Designing a nanobody against ribosomal protein uL29

The starting design is a 123-residue nanobody that sits against the helices and N-terminal loop of large ribosomal subunit protein uL29. All structures and binding outcomes here are computed predictions, not laboratory measurements.

Target sequence: MAILKASEIRELSVEEMKGKIAELKRELMKEGVNKSTGGAPSNPGKISETKRTIARILTIMKEKEAQAENA

Starting nanobody: QVQLQESGGGLVQAGGSLRLSCAASERSSSINALGWFRQAPGREREFLAQIRWFGERRYYAESVKDRTTISRDNAKNTVYLEMNNLNADDTGIYFCAASHSVRATSPDDVDYWGQGTQVTVSS

Predicted complex (target, then binder):
């Protein structure tokens, strides 16, 4: 089950990247609430993948913003 | 697991319009695109339209783009297909389709299908 690859992220606009980050952060918050109420995360590997995906999007978004500043 | 439920199909007069709904059972961060395909009798499933689940990017098949609109209601986890100026060639089963990819314009790229809703265009 793939979250987003770098190539797919590069197809997104900056606004879409921000939207996906917000969605992924909401998913992480839901897993944190489950953990706080004594439940185990439903998919611990997904939490790690989600965090990695957010970082990947942030990196690509900064690259696109830097390119726009130089243009 | 996301489940997709189509509604809004039925009999429509030629020259008329249809509006289909596809309700997703949940909003999943692994679903990136939601859209519509159709299957006419004796033909393969054909891409119609797709919208990104987290943005405004939309894709339409060239054959229908001039009369088709896809939209989304985030509060209801629902995607809509509106199609105008219907004709007999629009008769078929319309399927809601969800994908882990940001662009899924081929049946092979679809990860989840709805059961389909019949649309019949009469003269």
């Amino acid at each position: 089950m793939a979250i987003l690859k770098a190539s797919e992220i590069r197809e997104l606009s900056v606004e879409e990247m921000k939207g996906k980050i917000a969605e992924l952060k909401r998913e992480l918050m839901k897993e944190g609430v489950n953990k706080s109420t004594g439940g185990a995360p439903s998919n611990p590997g997904k939490i790690s993948e989600t965090k990695r995906t957010i970082a990947r999007i942030l990196t690509i978004m900064k690259e696109k913003e830097a390119q726009a500043e130089n243009a | 697991q996301v489940q997709l439920q189509e509604s809004g199909g039925g009999l429509v007069q030629a020259g008329g319009s249809l509006r289909l709904s596809c309700a997703a059972s949940e909003r999943s961060s692994s679903i990136n695109a939601l859209g519509w395909f159709r299957q006419a009798p004796g033909r393969e499933r054909e891409f119609l339209a797709q919208i990104r689940w987290f943005g405004e990017r939309r894709y339409y098949a060239e054959s229908v783009k001039d009369r088709t609109t896809i939209s989304r209601d985030n509060a209801k986890n629902t995607v809509y297909l509106e199609m105008n100026n219907l004709n007999a060639d629009d008769t078929g089963i319309y399927f809601c389709a969800a994908s882990h990819s940001v662009r899924a314009t081929s049946p092979d790229d679809v990860d989840y299908w709805g059961q389909g809703t019949q649309v019949t265009v009469s003269s």

Numbering runs sequentially along each chain, without an antibody scheme. In CDR1, the binder's R27 forms a salt bridge with target E23, while its S29 and N32 hydrogen-bond to target K20. In CDR2, R52 and F54 rest on target L12 and E16, and in CDR3, V102 lies against target E8 and L12. Each variant is compared with the parent sequence, the best design up to that point.

Problem: The binder's F54 packs against target L12, E16 and K20. Is predicted binding diminished in the F54→K variant?

Solution: Yes, diminished, and the parent sequence stays. No reliable pose emerges. Lysine probably cannot replace the ring's broad surface, and its charge may be unwelcome beside target K20.

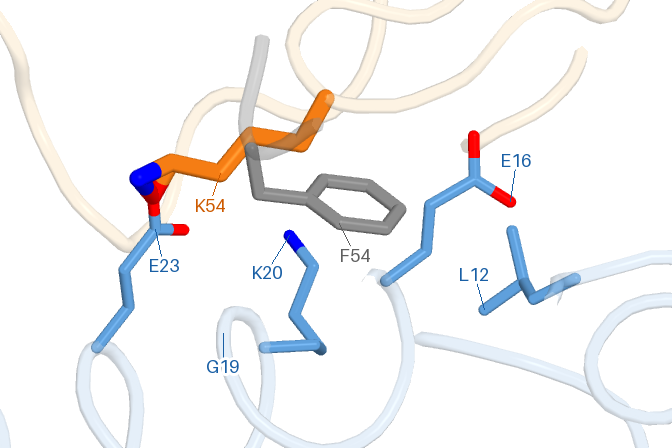
F54→K near target L12, E16 and K20, with the old side chain gray, the new one orange and target residues blue. Dashes in these pictures mark polar contacts in a single prediction; some don't hold up in repeat predictions, and the text doesn't count them.

Problem: E56, in the binder's CDR2, only grazes target E16. Would the E56→D variant be predicted to bind better or worse?

Solution: Neither; about the same, so E56 stays. The shorter aspartate makes no lasting contact, though binder S29 gains a hydrogen bond to target E27. Position 56 seems to contribute little.

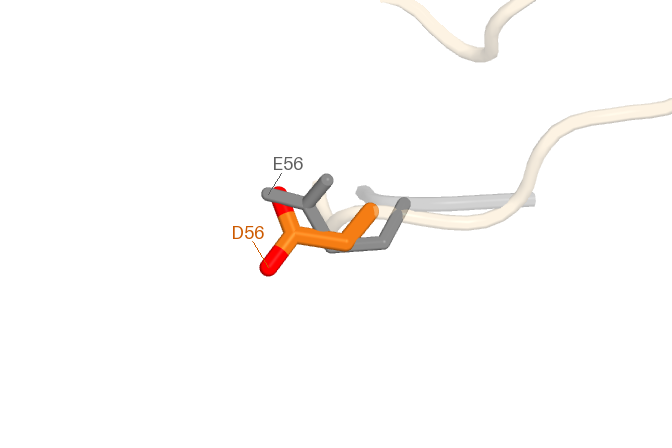
E56→D, with no target residue close enough to draw.

Problem: The binder's R52 forms salt bridges with target E11 and E16 and packs on L12 and E16. What is the call on R52→E: keep, cut or indifferent?

Solution: Cut; predicted binding worsens. The variant has no dependable pose, probably because an acid facing two glutamates turns attraction into repulsion.

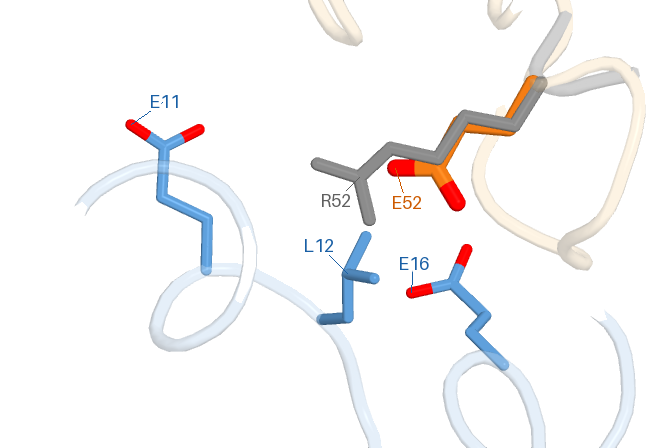
R52→E, laid onto the parent's pose, with target E11, L12 and E16.

Problem: R57, in the binder's CDR2, makes only slight contact with target E16. Were the binder to carry R57→F, how would it fare?

Solution: Predicted binding is on par with the parent sequence, and R57 stays. The ring packs on target E16, while binder S29 bonds to target E27 and binder V102 reaches target E11. These additions apparently count for little.

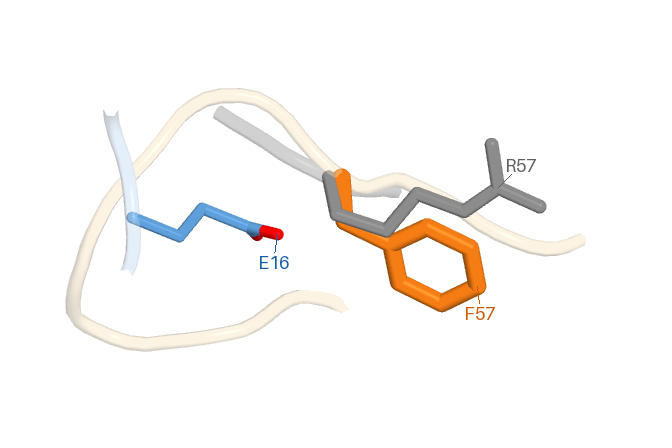
R57→F beside target E16.

Problem: The binder's S30 has no steady contact, and its V102 packs on target E8 and L12. Does combining S30→Y with V102→I help or hurt?

Solution: It helps predicted binding, and this variant becomes the parent sequence. Y30 covers target M1, A2, I3 and K46. I102 adds packing on target E11 and a backbone hydrogen bond to E8, and binder N32 now bonds to the backbone of target I3. Both larger side chains plausibly fill empty space, but this variant cannot divide the credit.

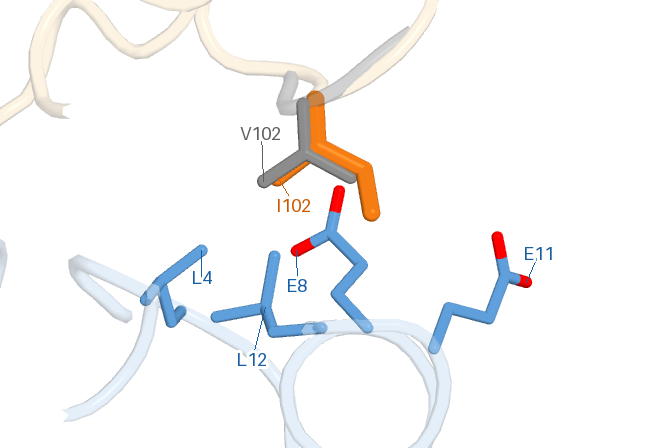
V102→I among target L4, E8, E11 and L12.

Problem: In the new parent sequence, F54 still rests on target L12, E16 and K20. How would binding shift if this binder took on F54→K?

Solution: It is predicted to weaken greatly, so F54 stays. Again there is no trustworthy pose, suggesting that the added contacts elsewhere cannot compensate for losing the ring.

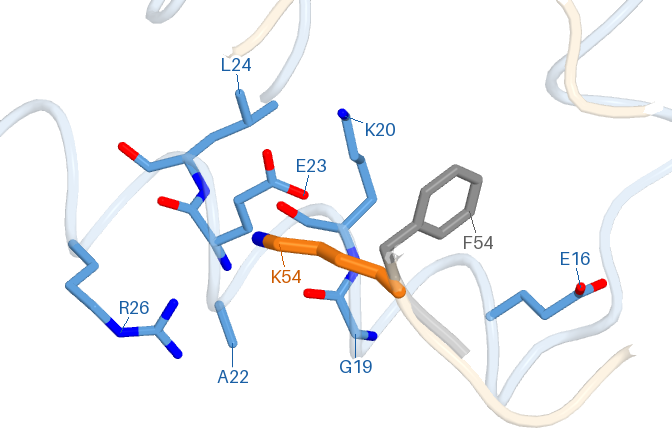
F54→K, laid onto the parent's pose, near target E16, G19, K20 and E23.

Problem: The binder's S28 brushes target E23 and K46, and its Y30 covers target M1, A2, I3 and K46. Is predicted binding diminished by S28→G with Y30→V?

Solution: Yes, and both changes are dropped. G28 still skims target E23, but V30 holds no steady contact. Binder H100 loses target M1, while binder R27 gains packing on target E23. Valine is probably too short, though glycine's flexibility may share the blame.

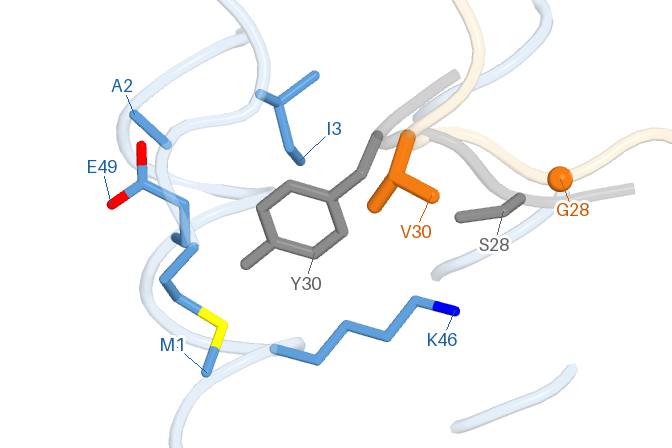
Y30→V, made with S28→G, near target M1, A2, I3 and K46.

Problem: Y30→F removes only the hydroxyl from the binder ring lying on target M1, A2, I3 and K46. Would this variant bind better or worse?

Solution: Worse, by prediction, so tyrosine stays. F30 retains target I3 and K46 but loses M1 and A2. The hydroxyl seems to extend the ring's reach to the target's N-terminus.

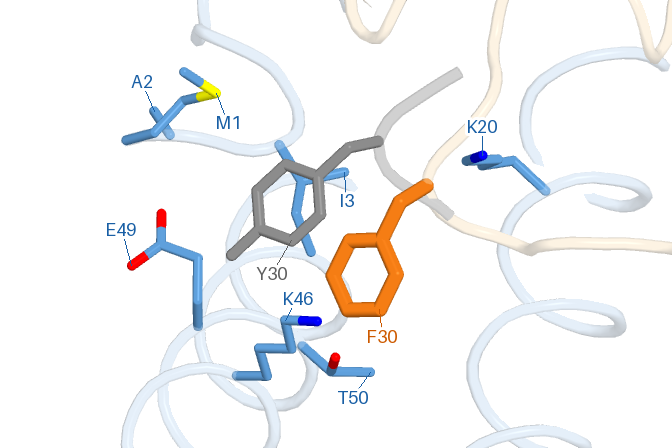
Y30→F with target M1, A2, I3 and K46.

Problem: The binder's S29 makes a backbone hydrogen bond to target K20. Is S29→V a keep, a cut or a matter of indifference?

Solution: Keep; predicted binding improves, and V29 joins the parent sequence. The backbone bond survives, and valine packs on target I3, E23, L24, E27 and K46. It likely fills a hollow lined by I3, L24 and the carbon stems of the charged residues.

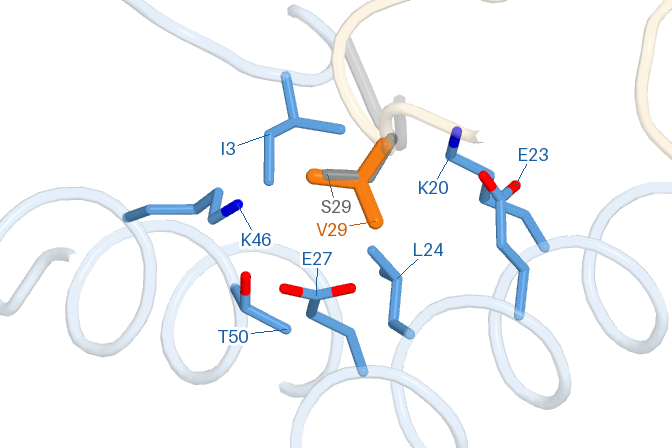
S29→V among target I3, K20, E23, L24, E27 and K46.

Problem: The binder's N32 hydrogen-bonds to target K20 and the backbone of I3, and packs on L4. How would a binder carrying N32→E fare?

Solution: Far worse than the parent sequence in the prediction, so N32 stays. No convincing pose forms. Glutamate is longer and cannot donate a side-chain hydrogen bond, which probably spoils the fit against the target's backbone.

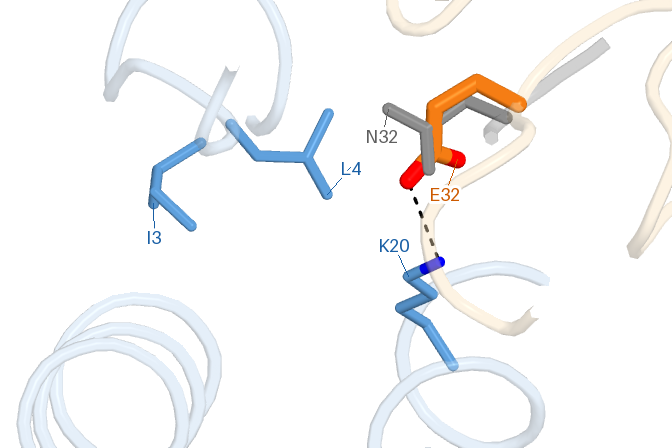
N32→E beside target I3, L4 and K20.

Problem: The binder's Y30 continues to span target M1, A2, I3 and K46. Does Y30→R help or hurt?

Solution: It hurts predicted binding and is discarded. Arginine bonds to the backbone of target M1 but gives up the packing, and binder V29 loses target K46. One hydrogen bond seems a poor trade for tyrosine's broad contact.

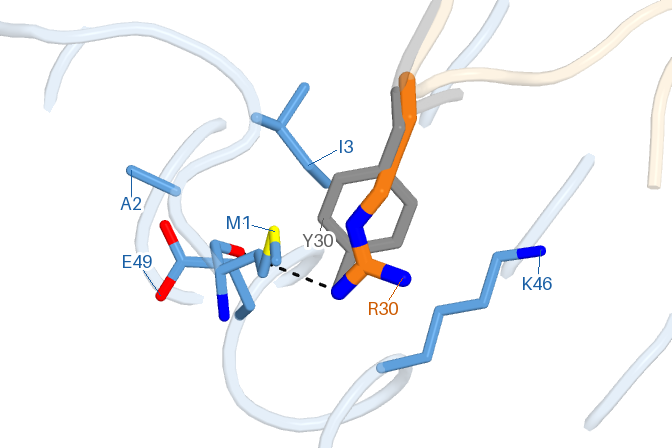
Y30→R near target M1, A2, I3 and K46.

Problem: N32→D preserves the size of the binder residue touching target I3, L4 and K20, but adds a charge. How would binding shift?

Solution: It is expected to weaken sharply, and N32 is retained. Aspartate forms a salt bridge with target K20, but loses I3 and L4 and sits near the like-charged E8. Binder V29 also loses target K46. Since both acids do badly, the neutral, hydrogen-donating amide is probably what matters.

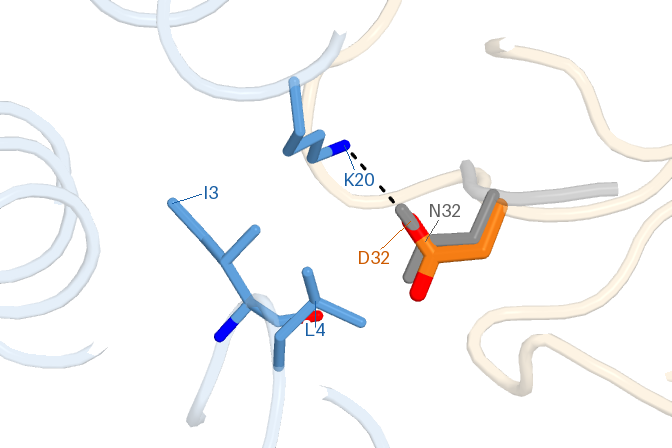
N32→D beside target I3, L4 and K20.

Problem: The binder's V29 nestles among target I3, E23, L24, E27 and K46, and its F54 lies on target L12, E16 and K20. Is predicted binding diminished by V29→E with F54→Y?

Solution: Yes, so the pair is not adopted. E29 keeps most of the packing and bonds to target T50, but loses E23 and brings its charge near E27. Y54 adds target G19. Repulsion at position 29 is a plausible cause, though this variant alone cannot separate the changes.

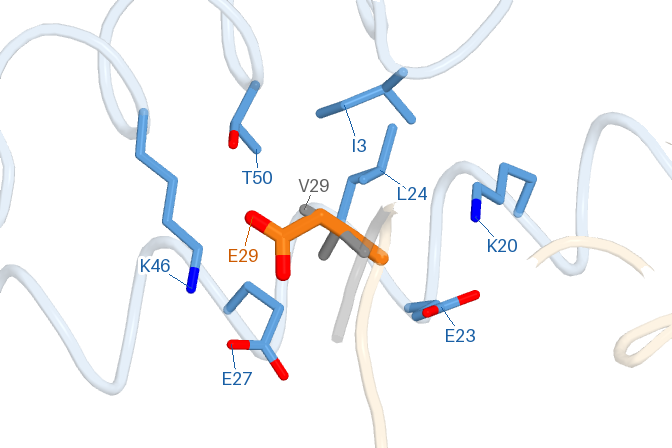
V29→E among target I3, L24, E27, K46 and T50.

Problem: The binder's R27 forms a salt bridge with target E23, and its F54 contacts target L12, E16 and K20. Would R27→Y with F54→L bind better or worse?

Solution: Much worse, as modelled, and neither is kept. Y27 trades the salt bridge for a hydrogen bond and packing on target E23. L54 touches only target G19 and K20, and binder V29 loses target K46. Leucine may be too small to span the site, but either change could be responsible.

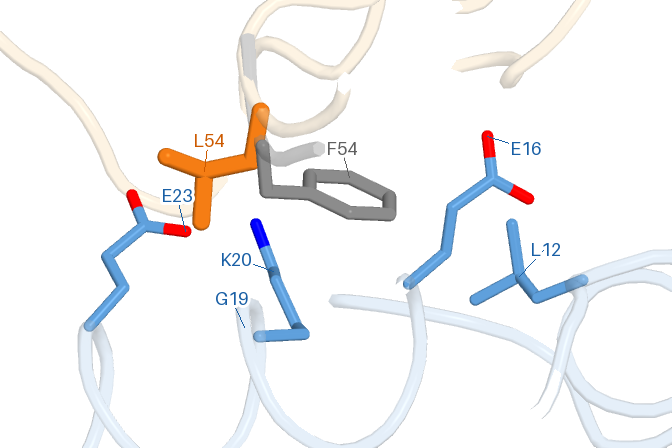
F54→L near target L12, E16, G19 and K20.

Problem: F54→Y, on its own, adds a hydroxyl to the binder ring on target L12, E16 and K20. Keep, cut or indifferent?

Solution: Keep; predicted binding improves, making this the parent sequence. Y54 holds those contacts and adds target G19, and the wider coverage may explain the gain. Binder R57 now packs on target E16 in place of R52, binder E56 nears the like-charged target E15, and binder R27 loses its salt bridge. The result points to V29→E as the liability in the earlier pair.

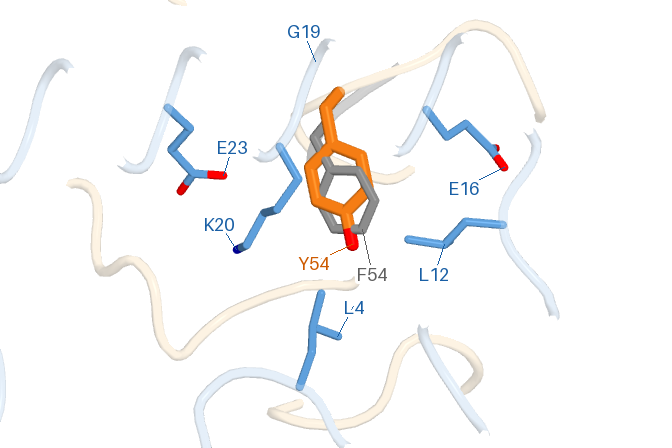
F54→Y against target L12, E16, G19 and K20.

Problem: H100, in the binder's CDR3, packs on target M1. Were the binder to carry H100→W, how would it fare?

Solution: It is predicted to fare far worse, so H100 stays. Tryptophan still packs on target M1, and binder R27 regains its salt bridge with target E23. These contacts do not explain the drop.

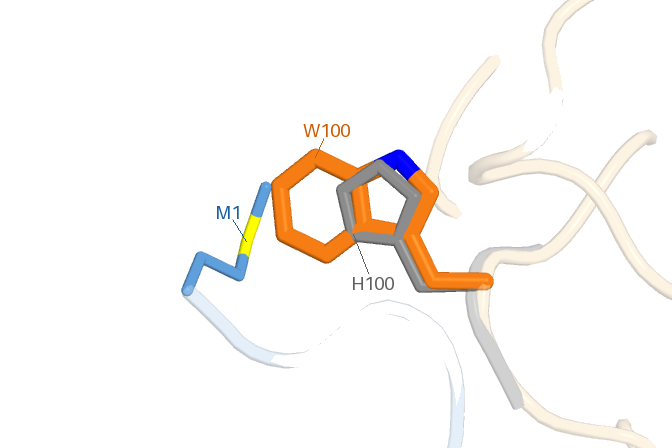
H100→W beside target M1.

The best design carries S29→V, S30→Y, F54→Y and V102→I. It is predicted to bind far better than the start, with moderate confidence in the modelled interface.

Final nanobody: QVQLQESGGGLVQAGGSLRLSCAASERSVYINALGWFRQAPGREREFLAQIRWYGERRYYAESVKDRTTISRDNAKNTVYLEMNNLNADDTGIYFCAASHSIRATSPDDVDYWGQGTQVTVSS

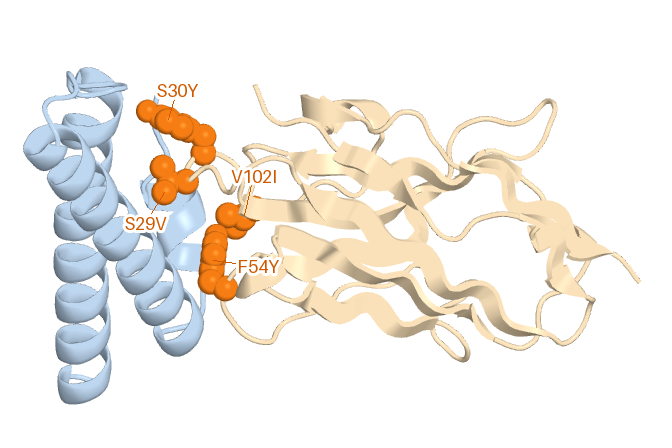
The whole final complex, with the target pale blue, the binder pale orange and the changed side chains as orange spheres.

Against this target, the predictions favor a small hydrophobic side chain at binder position 29, near target I3 and L24, and two tyrosines: one at 30 over the target's N-terminus, and one at 54 across target L12, E16, G19 and K20. They also favor asparagine at 32, linking target I3 and K20, arginine at 52, facing target E16, and histidine over tryptophan at 100. Isoleucine at 102 packs on target E8, E11 and L12, though its benefit is never isolated. Positions 56 and 57 tolerate the changes tried.

The predictions disfavor acids at binder positions 32, 52 and probably 29, lysine at 54, and the tested replacements for tyrosine at 30. Although the target's surface is highly charged, the predicted gains come with closer packing by uncharged side chains, and an extra salt bridge is no guarantee of improvement.